The target was the HicB-like antitoxin of toxin-antitoxin system domain-containing protein from Eubacteriales.

Target sequence: MKFIYPAVFSKTDDGSYQGYFPDLECCYAKGDTLEDAVDDANEAAYNWISLELSEEDCSLPSVSDISDMNLKEGDIVRNISVNIRFYEGWDE

Starting antibody Fv, numbered sequentially along each chain: VH: QVQLQQSGPRLVRPSQTLSLTCAISGDSITKGLLAWSWIRQSPSRGLEWLGRTWYNYGWINDYAVSVKSRITVNPDTSRNQFTLQLNSVTPEDTALYYCARLSIVRVAFSIWGQGTLVTVSS VL: QSALTQPASVSGSPGQSITISCTGTSSDVRIIKYVSWYQQHPDKAPKVLLYEATKRASGVSSRFSGSKSGNTASLTISGLQAEDQADYHCSSILNESSIVFGGGTKLTVL

Folding the sequences together gives this model.
């Protein structure tokens, strides 16, 4: 099953990138390039969602619209896609 | 605390459309991994899953084969509710109708509405 | 004609253990892996007891336990009490997009 959450990236003073997820609390990403930060965000979201699924009362946050985000000048939004399998014996 | 509150008419004439509403409090209808479902119960058929609506890349609807040609389940995000429409009803559709929240991962209906007895008769 | 079959009724005396079966009617044993069990008292909505065949839902007494073997899931109620008199339903996925219920079992406490 595929999940998509927007991540917000900004360029830091040293020219690297940092990112966060408006909908995934305490889920952060970083990288020397935007591409590296996006890859890190994918792994961070995968781990965040996988941990949430281990909870007894598991559900995922609703996805925010970009119009509801408080974005700063120069912020870059990317949709981060994560694939997770739930049912044993069923192929995605 | 999550609650499901049902509403709708209790008497429907044959060939008309059965229409029920389920209002959600304590959860958002767009939360991932939750499916908003309709189930009915009769003495002759027991519990019968009818269908669901759920959000993942847009709205997804899944319907039981037995009713697929007649059923529509619609979400309403602005009111945080969902509806059942069952077209062309017959007396065989007389049942106690429940809405329920399905945990997709657990495959469990953890929250149920109070039930609405719908009678289909002339 | 459900894909899940339950006995119509079972009975037991207070303090005994009873078992209610839920058997898949197809050769697809994957249906049994995701069985959930519900208790329904008269004029009440069903309440979930177990999920994933063996796991208890939060707040459910340890007197309720689940098992599976082959194409059959089982609900066992130990230390039977008068308030356990109810209807019991099993359900599972039929495929990735559909759900099925068993026919239900009426438990009588003698």
């Amino acid at each position: 099953m595929k999940f998509i959450y927007p991540a917000v990236f900004s360029k830091t003073d040293d020219g690297s990138y940092q990112g966060y997820f408006p909908d995934l609390e305490c889920c952060y990403a970083k990288g020397d390039t935007l591409e590296d930060a996006v890859d890190d965000a994918n792994e961070a979201a995968y781990n965040w969602i996988s941990l949430e699924l281990s909870e007894e009362d598991c559900s995922l946050p609703s996805v925010s619209d970009i119009s509801d985000m408080n974005l700063k000048e120069g912020d870059i939004v990317r949709n981060i896609s994560v694939n997770i399998r739930f049912y044993e014996g069923w192929d995605e | 605390q999550v609650q499901l509150q049902q509403s709708g008419p209790r008497l429907v004439r044959p060939s008309q459309t059965l229409s029920l509403t389920c209002a959600i409090s304590g959860d958002s209808i767009t939360k991932g991994l939750l499916a908003w479902s309709w189930i009915r119960q009769s003495p002759s058929r027991g519990l019968e899953w009818l269908g669901r609506t759920w959000y993942n890349y847009g709205w997804i609807n899944d319907y039981a084969v037995s009713v697929k040609s007649r059923i529509t389940v619609n979400p309403d995000t602005s009111r945080n509710q969902f509806t059942l429409q069952l077209n062309s009803v017959t007396p065989e559709d007389t049942a106690l109708y429940y809405c329920a929240r399905l945990s997709i991962v657990r495959v469990a209906f953890s929250i149920w509405g109070q039930g609405t007895l719908v009678t289909v008769s002339s | 004609q459900s894909a899940l079959t339950q006995p119509a009724s079972v009975s037991g005396s207070p303090g005994q253990s009873i078992t209610i079966s839920c058997t898949g009617t197809s050769s697809d044993v994957r249906i049994i892996k995701y069985v959930s069990w519900y208790q329904q008292h008269p004029d009440k909505a069903p309440k979930v007891l177990l999920y994933e065949a063996t796991k208890r839902a939060s707040g459910v007494s340890s007197r309720f336990s689940g098992s599976k073997s082959g194409n059959t899931a089982s609900l066992t109620i130990s230390g039977l009490q008068a308030e356990d008199q109810a209807d019991y339903h099993c359900s599972s996925i039929l495929n990735e997009s559909s759900i099925v219920f068993g026919g239900g079992t009426k438990l009588t406490v003698l």

All structures and binding effects were predicted by computation rather than measured.

## Step 1: heavy T30→S + G32→R

In the starting design, heavy T30 hydrogen-bonded to target S62, and heavy G32 paired backbone to backbone with target L60. Predicted affinity following these CDR-H1 changes decreased relative to the start, which remained the running best. No reliable bound structure emerged. Glycine may have allowed a backbone shape that arginine resisted, but neither change was isolated.

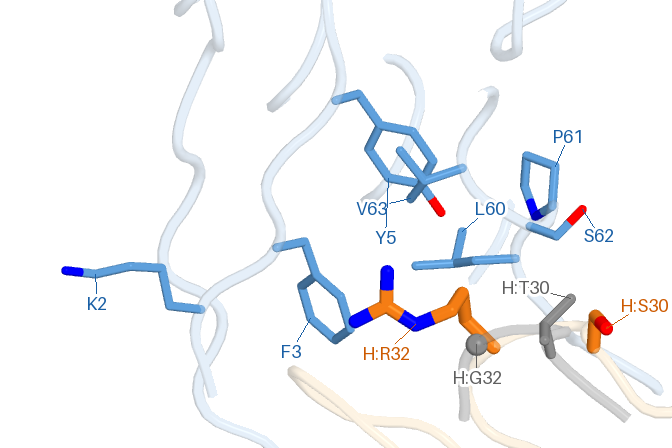
Heavy T30→S + G32→R near target L60, P61 and S62, with old side chains gray, new ones orange and target residues blue. Dashes in these pictures mark polar contacts in a single prediction; a bond that most other predictions lack is treated as absent in the text.

## Step 2: heavy L34→A + light Y34→K

Heavy L34 rested against target S59, while light Y34 contacted target Y87 and hydrogen-bonded to the E88 backbone. Computationally, the variant bound very unfavorably compared with the running best. Its placement was uncertain, but shrinking a leucine and exchanging an aromatic ring for a charge plausibly weakened two patches at once.

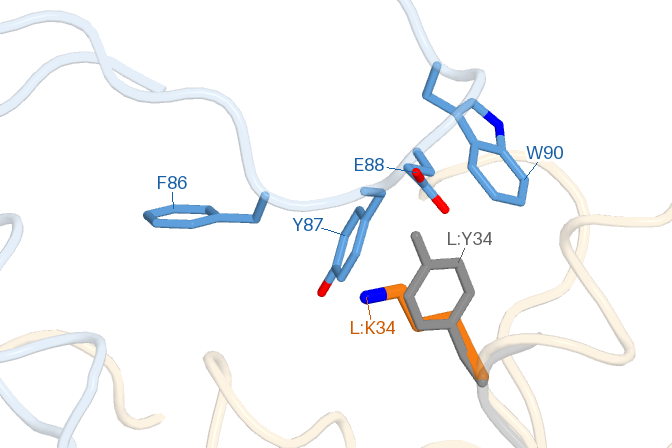
Light Y34→K, laid onto the earlier design's pose, near target Y87 and E88.

## Step 3: heavy G32→I + I104→D

Both original residues made backbone hydrogen bonds, heavy G32 to target L60 and heavy I104 to target Y87. Following the changes, the modelled complex showed impaired binding. No dependable contacts could be read. A branched side chain might have strained CDR-H1, or aspartate might have suited its nonpolar surroundings poorly.

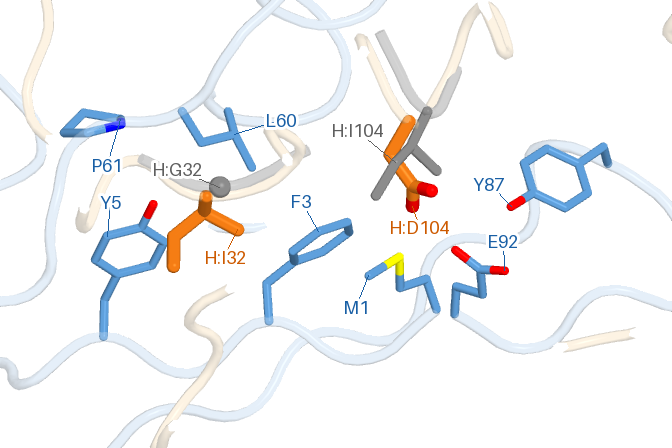
Heavy G32→I + I104→D with target F3, L60 and Y87.

## Step 4: heavy W54→I + light R30→Y

Heavy W54 lay against target M1, while light R30 touched target G89 and W90 and hydrogen-bonded to the G89 backbone. If these changes were made, binding would probably be about the same, so the running best stayed. Heavy I54 made no lasting contact, but heavy N56 picked up target M1, and light Y30 settled against target Y87 and E88. The gains may have offset the losses.

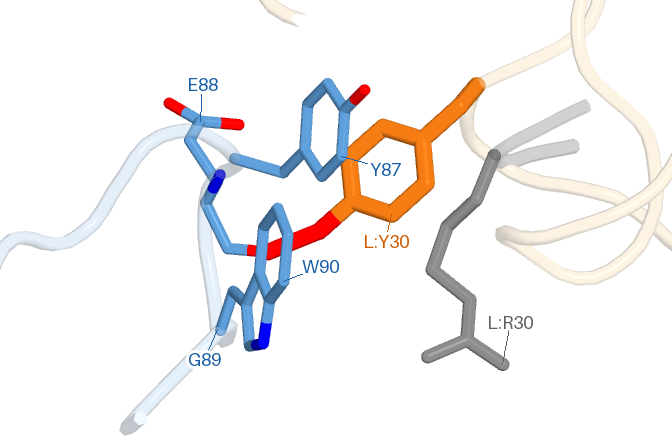
Light R30→Y beside target Y87, E88, G89 and W90.

## Step 5: heavy Y57→I + S103→N

Heavy Y57 contacted target I4, and heavy S103 only grazed target C58. Following the changes, the target was predicted to be bound better than by the running best, and both were carried forward.

Heavy I57 met target K2 as well as I4, and heavy N103 hydrogen-bonded to the target C58 backbone. Heavy L33 also gained contact with target C58, and heavy I104 with target M1 and F86. A closer fit along the target strand, asparagine's longer polar reach, or both could have helped.

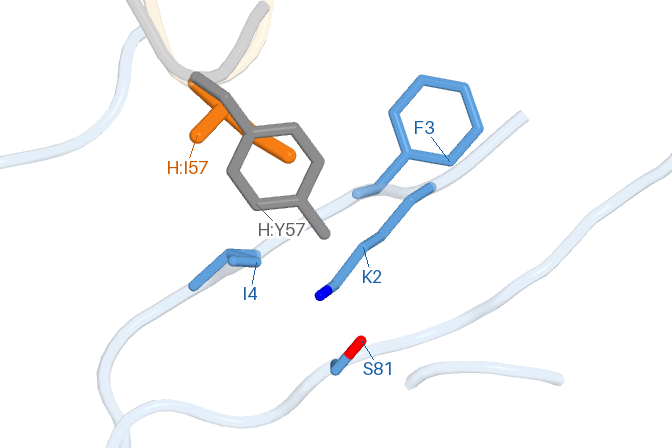
Heavy Y57→I beside target K2, F3 and I4.

## Step 6: heavy L33→F + R106→G

Heavy L33 nestled among target F3, L53, C58, S59, L60 and F86. Heavy R106 hydrogen-bonded to the backbone of target L53 and E55 and leaned on E56. If these changes went ahead, the running best was expected to be by far the better binder. The variant could not be placed reliably. Phenylalanine may have crowded the hydrophobic cluster, while glycine had no side chain to replace arginine's bonds.

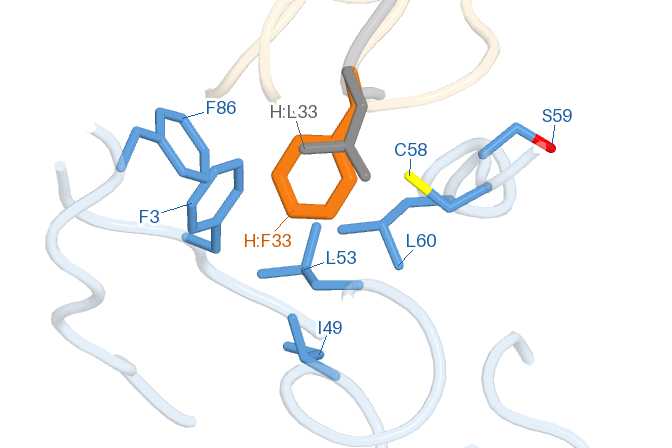
Heavy L33→F among target F3, L53, L60 and F86.

## Step 7: heavy G32→N + light I93→L

Heavy G32 bonded to the target L60 backbone, and light I93 lay against target Y87 and W90. With the running best as reference, computed affinity decreased.

Light L93 kept both aromatic partners, and heavy N32 touched target L60 and bonded to its backbone. However, heavy T30 lost target S62, heavy L34 lost target S59, and heavy N56 lost target F3. These losses suggested that a side chain at heavy 32 displaced its neighbours.

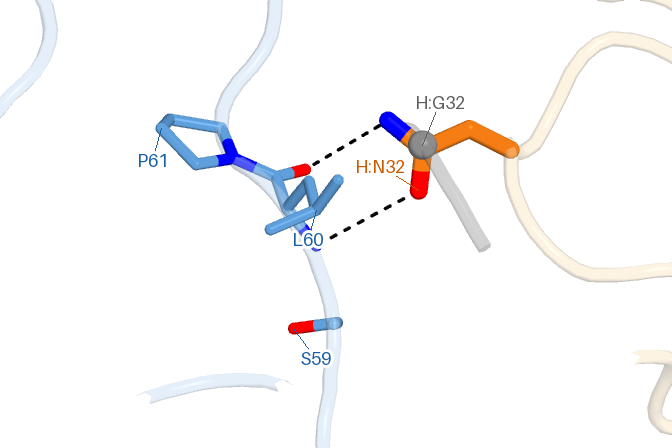
Heavy G32→N beside target S59, L60 and P61.

## Step 8: heavy R106→K + S110→D

Heavy R106 engaged the backbone of target L53 and E55 and touched E56, whereas heavy S110 had no stable contact. In the computation, this binder bound far less favorably than the running best. Heavy K106 retained only the contact with target E56, which light Y51 lost, and heavy D110 stayed off the target. Lysine probably could not reproduce arginine's spread of hydrogen-bond donors, though aspartate may have contributed indirectly.

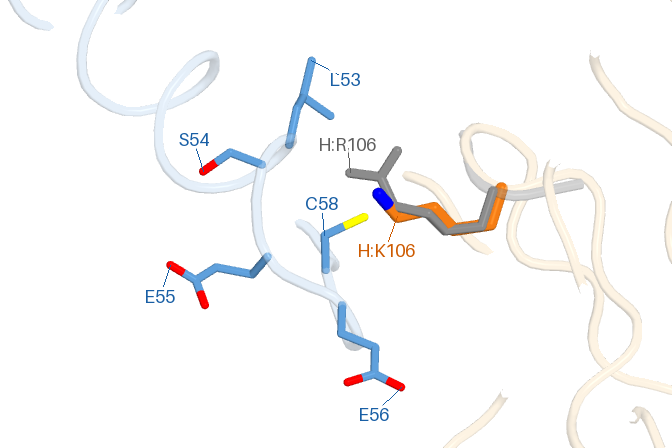
Heavy R106→K near target L53, S54, E55 and E56.

## Step 9: light A57→S + I93→L

Light A57 brushed target E56, and light I93 contacted target Y87 and W90. Following the changes, the complex showed improved predicted binding, making this variant the running best.

Light S57 hydrogen-bonded to target E56, light L93 kept the same partners, and heavy I104 lost target M1. A hydroxyl facing a glutamate was the likelier source of the gain, although neither change was tested alone.

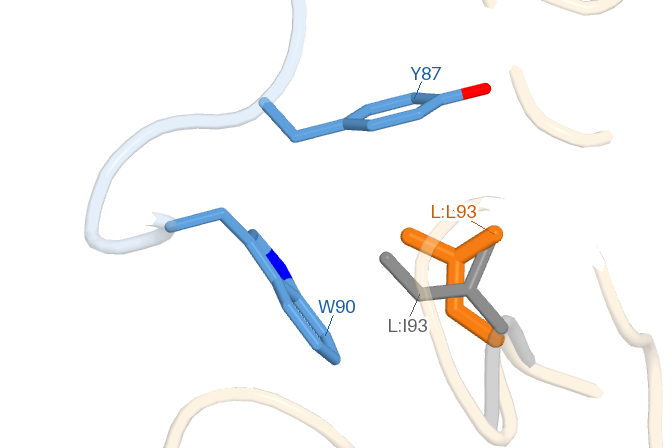
Light I93→L beside target Y87 and W90.

## Step 10: heavy W54→Y + light E96→S

Heavy W54 sat against target M1, and light E96 against target W90. Were these changes made, the prediction was that binding would be essentially untouched, and neither was kept. Heavy Y54 only skimmed target M1, while light S96 hydrogen-bonded to the target E92 backbone. Heavy N56 traded target F3 for M1. These exchanges apparently balanced out.

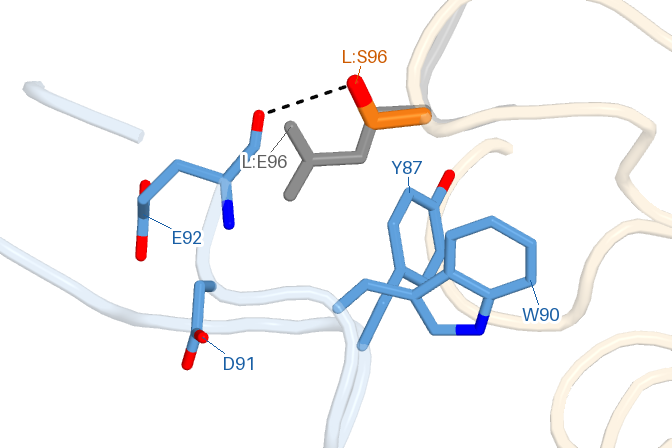
Light E96→S near target W90, D91 and E92.

## Step 11: heavy N103→T + A108→K

Heavy N103 bonded to the target C58 backbone, while heavy A108 had no consistent partner. After these CDR-H3 changes, the target was expected to be bound better than by the running best, and both were retained.

Heavy K108 formed salt bridges with target E56 and D57, heavy T103 lay against target D57, and heavy R106 added a bond to the target E56 backbone. Pairing a positive charge with this acidic loop plausibly outweighed the losses: heavy L33 released target C58 and S59, and heavy R101 lost its salt bridge to target D57.

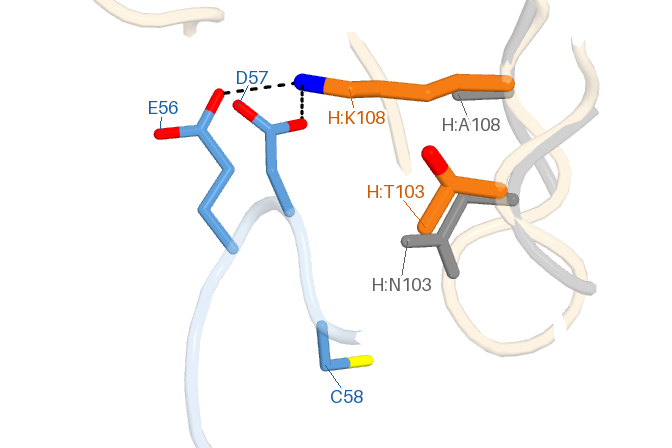
Heavy N103→T + A108→K beside target E56, D57 and C58.

## Step 12: heavy K108→A + light N95→I

Heavy K108 bridged target E56 and D57, and light N95 scarcely reached target W90. If this pair went ahead, the running best was predicted to remain much the better binder. No trustworthy pose emerged. Removing the salt bridges was the simplest explanation, although the light-chain change could have shared the blame.

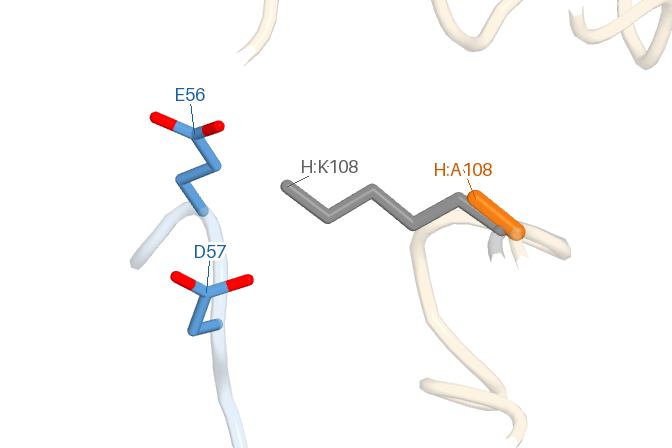
Heavy K108→A, laid onto the earlier design's pose, near target E56 and D57.

## Step 13: heavy N56→L + light Y51→K

Heavy N56 hydrogen-bonded to the target K2 backbone and touched F3, while light Y51, a framework residue, rested on target E56. Predicted affinity fell sharply relative to the running best.

Heavy L56 contacted target M1 and F3, light K51 formed a salt bridge with target E56, and heavy T103 lost target D57. Leucine's inability to hydrogen-bond with the strand may have cost more than another salt bridge could repay.

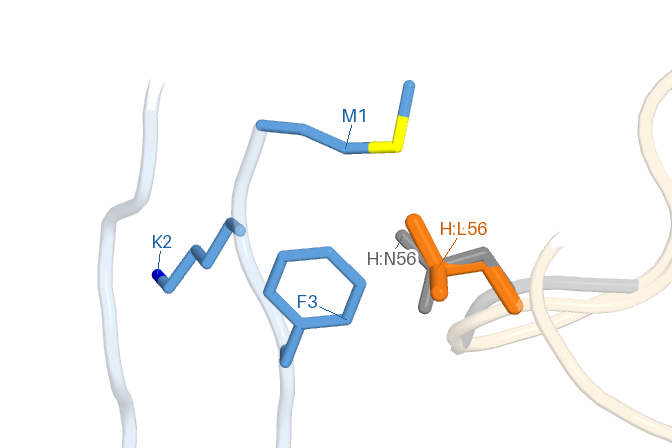
Heavy N56→L beside target M1, K2 and F3.

## Step 14: light S57→P + E96→K

Light S57 hydrogen-bonded to target E56, while light E96 touched target W90 and bonded to the D91 and E92 backbone. Computationally, the variant bound comparably to the running best, and it was not adopted.

Light P57 hardly reached target E56, but light S58 gained a hydrogen bond to it. Light K96 kept target W90 and formed a salt bridge with E92, while heavy T103 and R106 gained target C58. These additions perhaps compensated for the lost bonds.

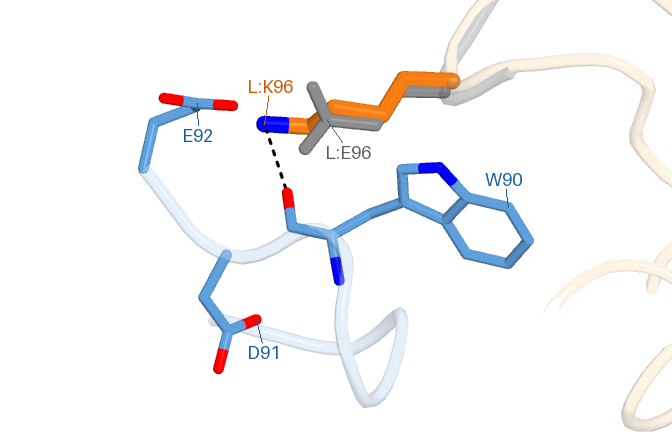
Light E96→K near target W90, D91 and E92.

## Step 15: heavy L33→Q + R106→K

Heavy L33 contacted target F3, L53, L60 and F86, and heavy R106 bonded to the target backbone from L53 through E56. If these changes were made, binding was expected to be compromised, so they were left out.

Heavy Q33 lost target F3. Heavy K106 touched target E56 and C58 but bonded only to L53 and S54. Heavy N56, T103 and V105 lost target F3, D57 and C58, respectively. A polar amide in a hydrophobic cluster and lysine's fewer donors were both plausible causes.

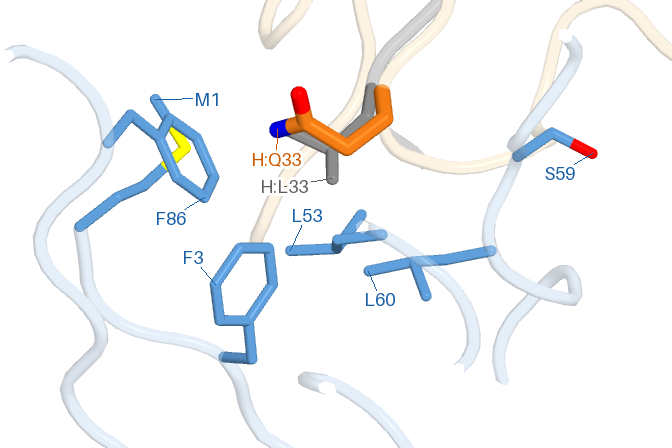
Heavy L33→Q among target F3, L53, L60 and F86.

## The resulting design

The overall best came from step 11 and was predicted to bind far better than the start. It carried heavy Y57→I + S103→T + A108→K and light A57→S + I93→L.

Final sequence: VH: QVQLQQSGPRLVRPSQTLSLTCAISGDSITKGLLAWSWIRQSPSRGLEWLGRTWYNIGWINDYAVSVKSRITVNPDTSRNQFTLQLNSVTPEDTALYYCARLTIVRVKFSIWGQGTLVTVSS VL: QSALTQPASVSGSPGQSITISCTGTSSDVRIIKYVSWYQQHPDKAPKVLLYEATKRSSGVSSRFSGSKSGNTASLTISGLQAEDQADYHCSSLLNESSIVFGGGTKLTVL

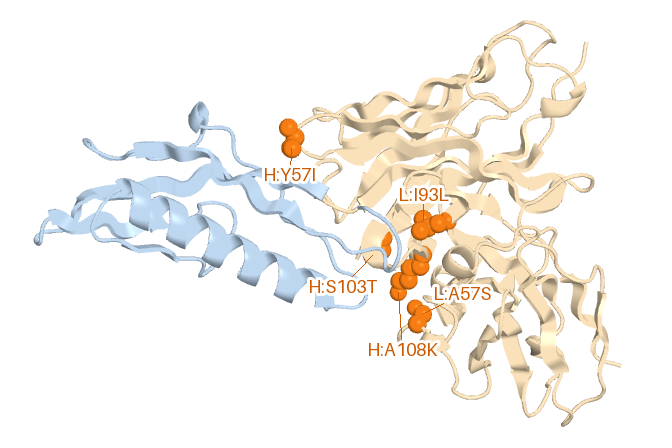
The final complex, with the target pale blue, the binder pale orange and side chains differing from the start as orange spheres.

Around the target's acidic E55–D57 loop, the predictions favored positive charge and hydrogen-bond donors: arginine at heavy 106 for the backbone, lysine at heavy 108 for the carboxylates and, less strictly, serine at light 57. Nonpolar surfaces suited leucine at heavy 33 against target F3, L53, L60 and F86, isoleucine at heavy 57 against target I4, and heavy I104, V105 and V107 with light Y34 and L93 around target F86, Y87 and W90. Heavy G32 and N56 secured the target backbone, while heavy 54, light 30 and light 96 tolerated the alternatives tried.

Because changes came in pairs, these individual preferences remained inferences. On that basis, the predictions favored avoiding a side chain at heavy 32, bulkier or polar residues at heavy 33, loss of the charge at heavy 108, and any replacement that sacrificed the backbone-directed hydrogen bonds of heavy N56, heavy R106 or light Y34.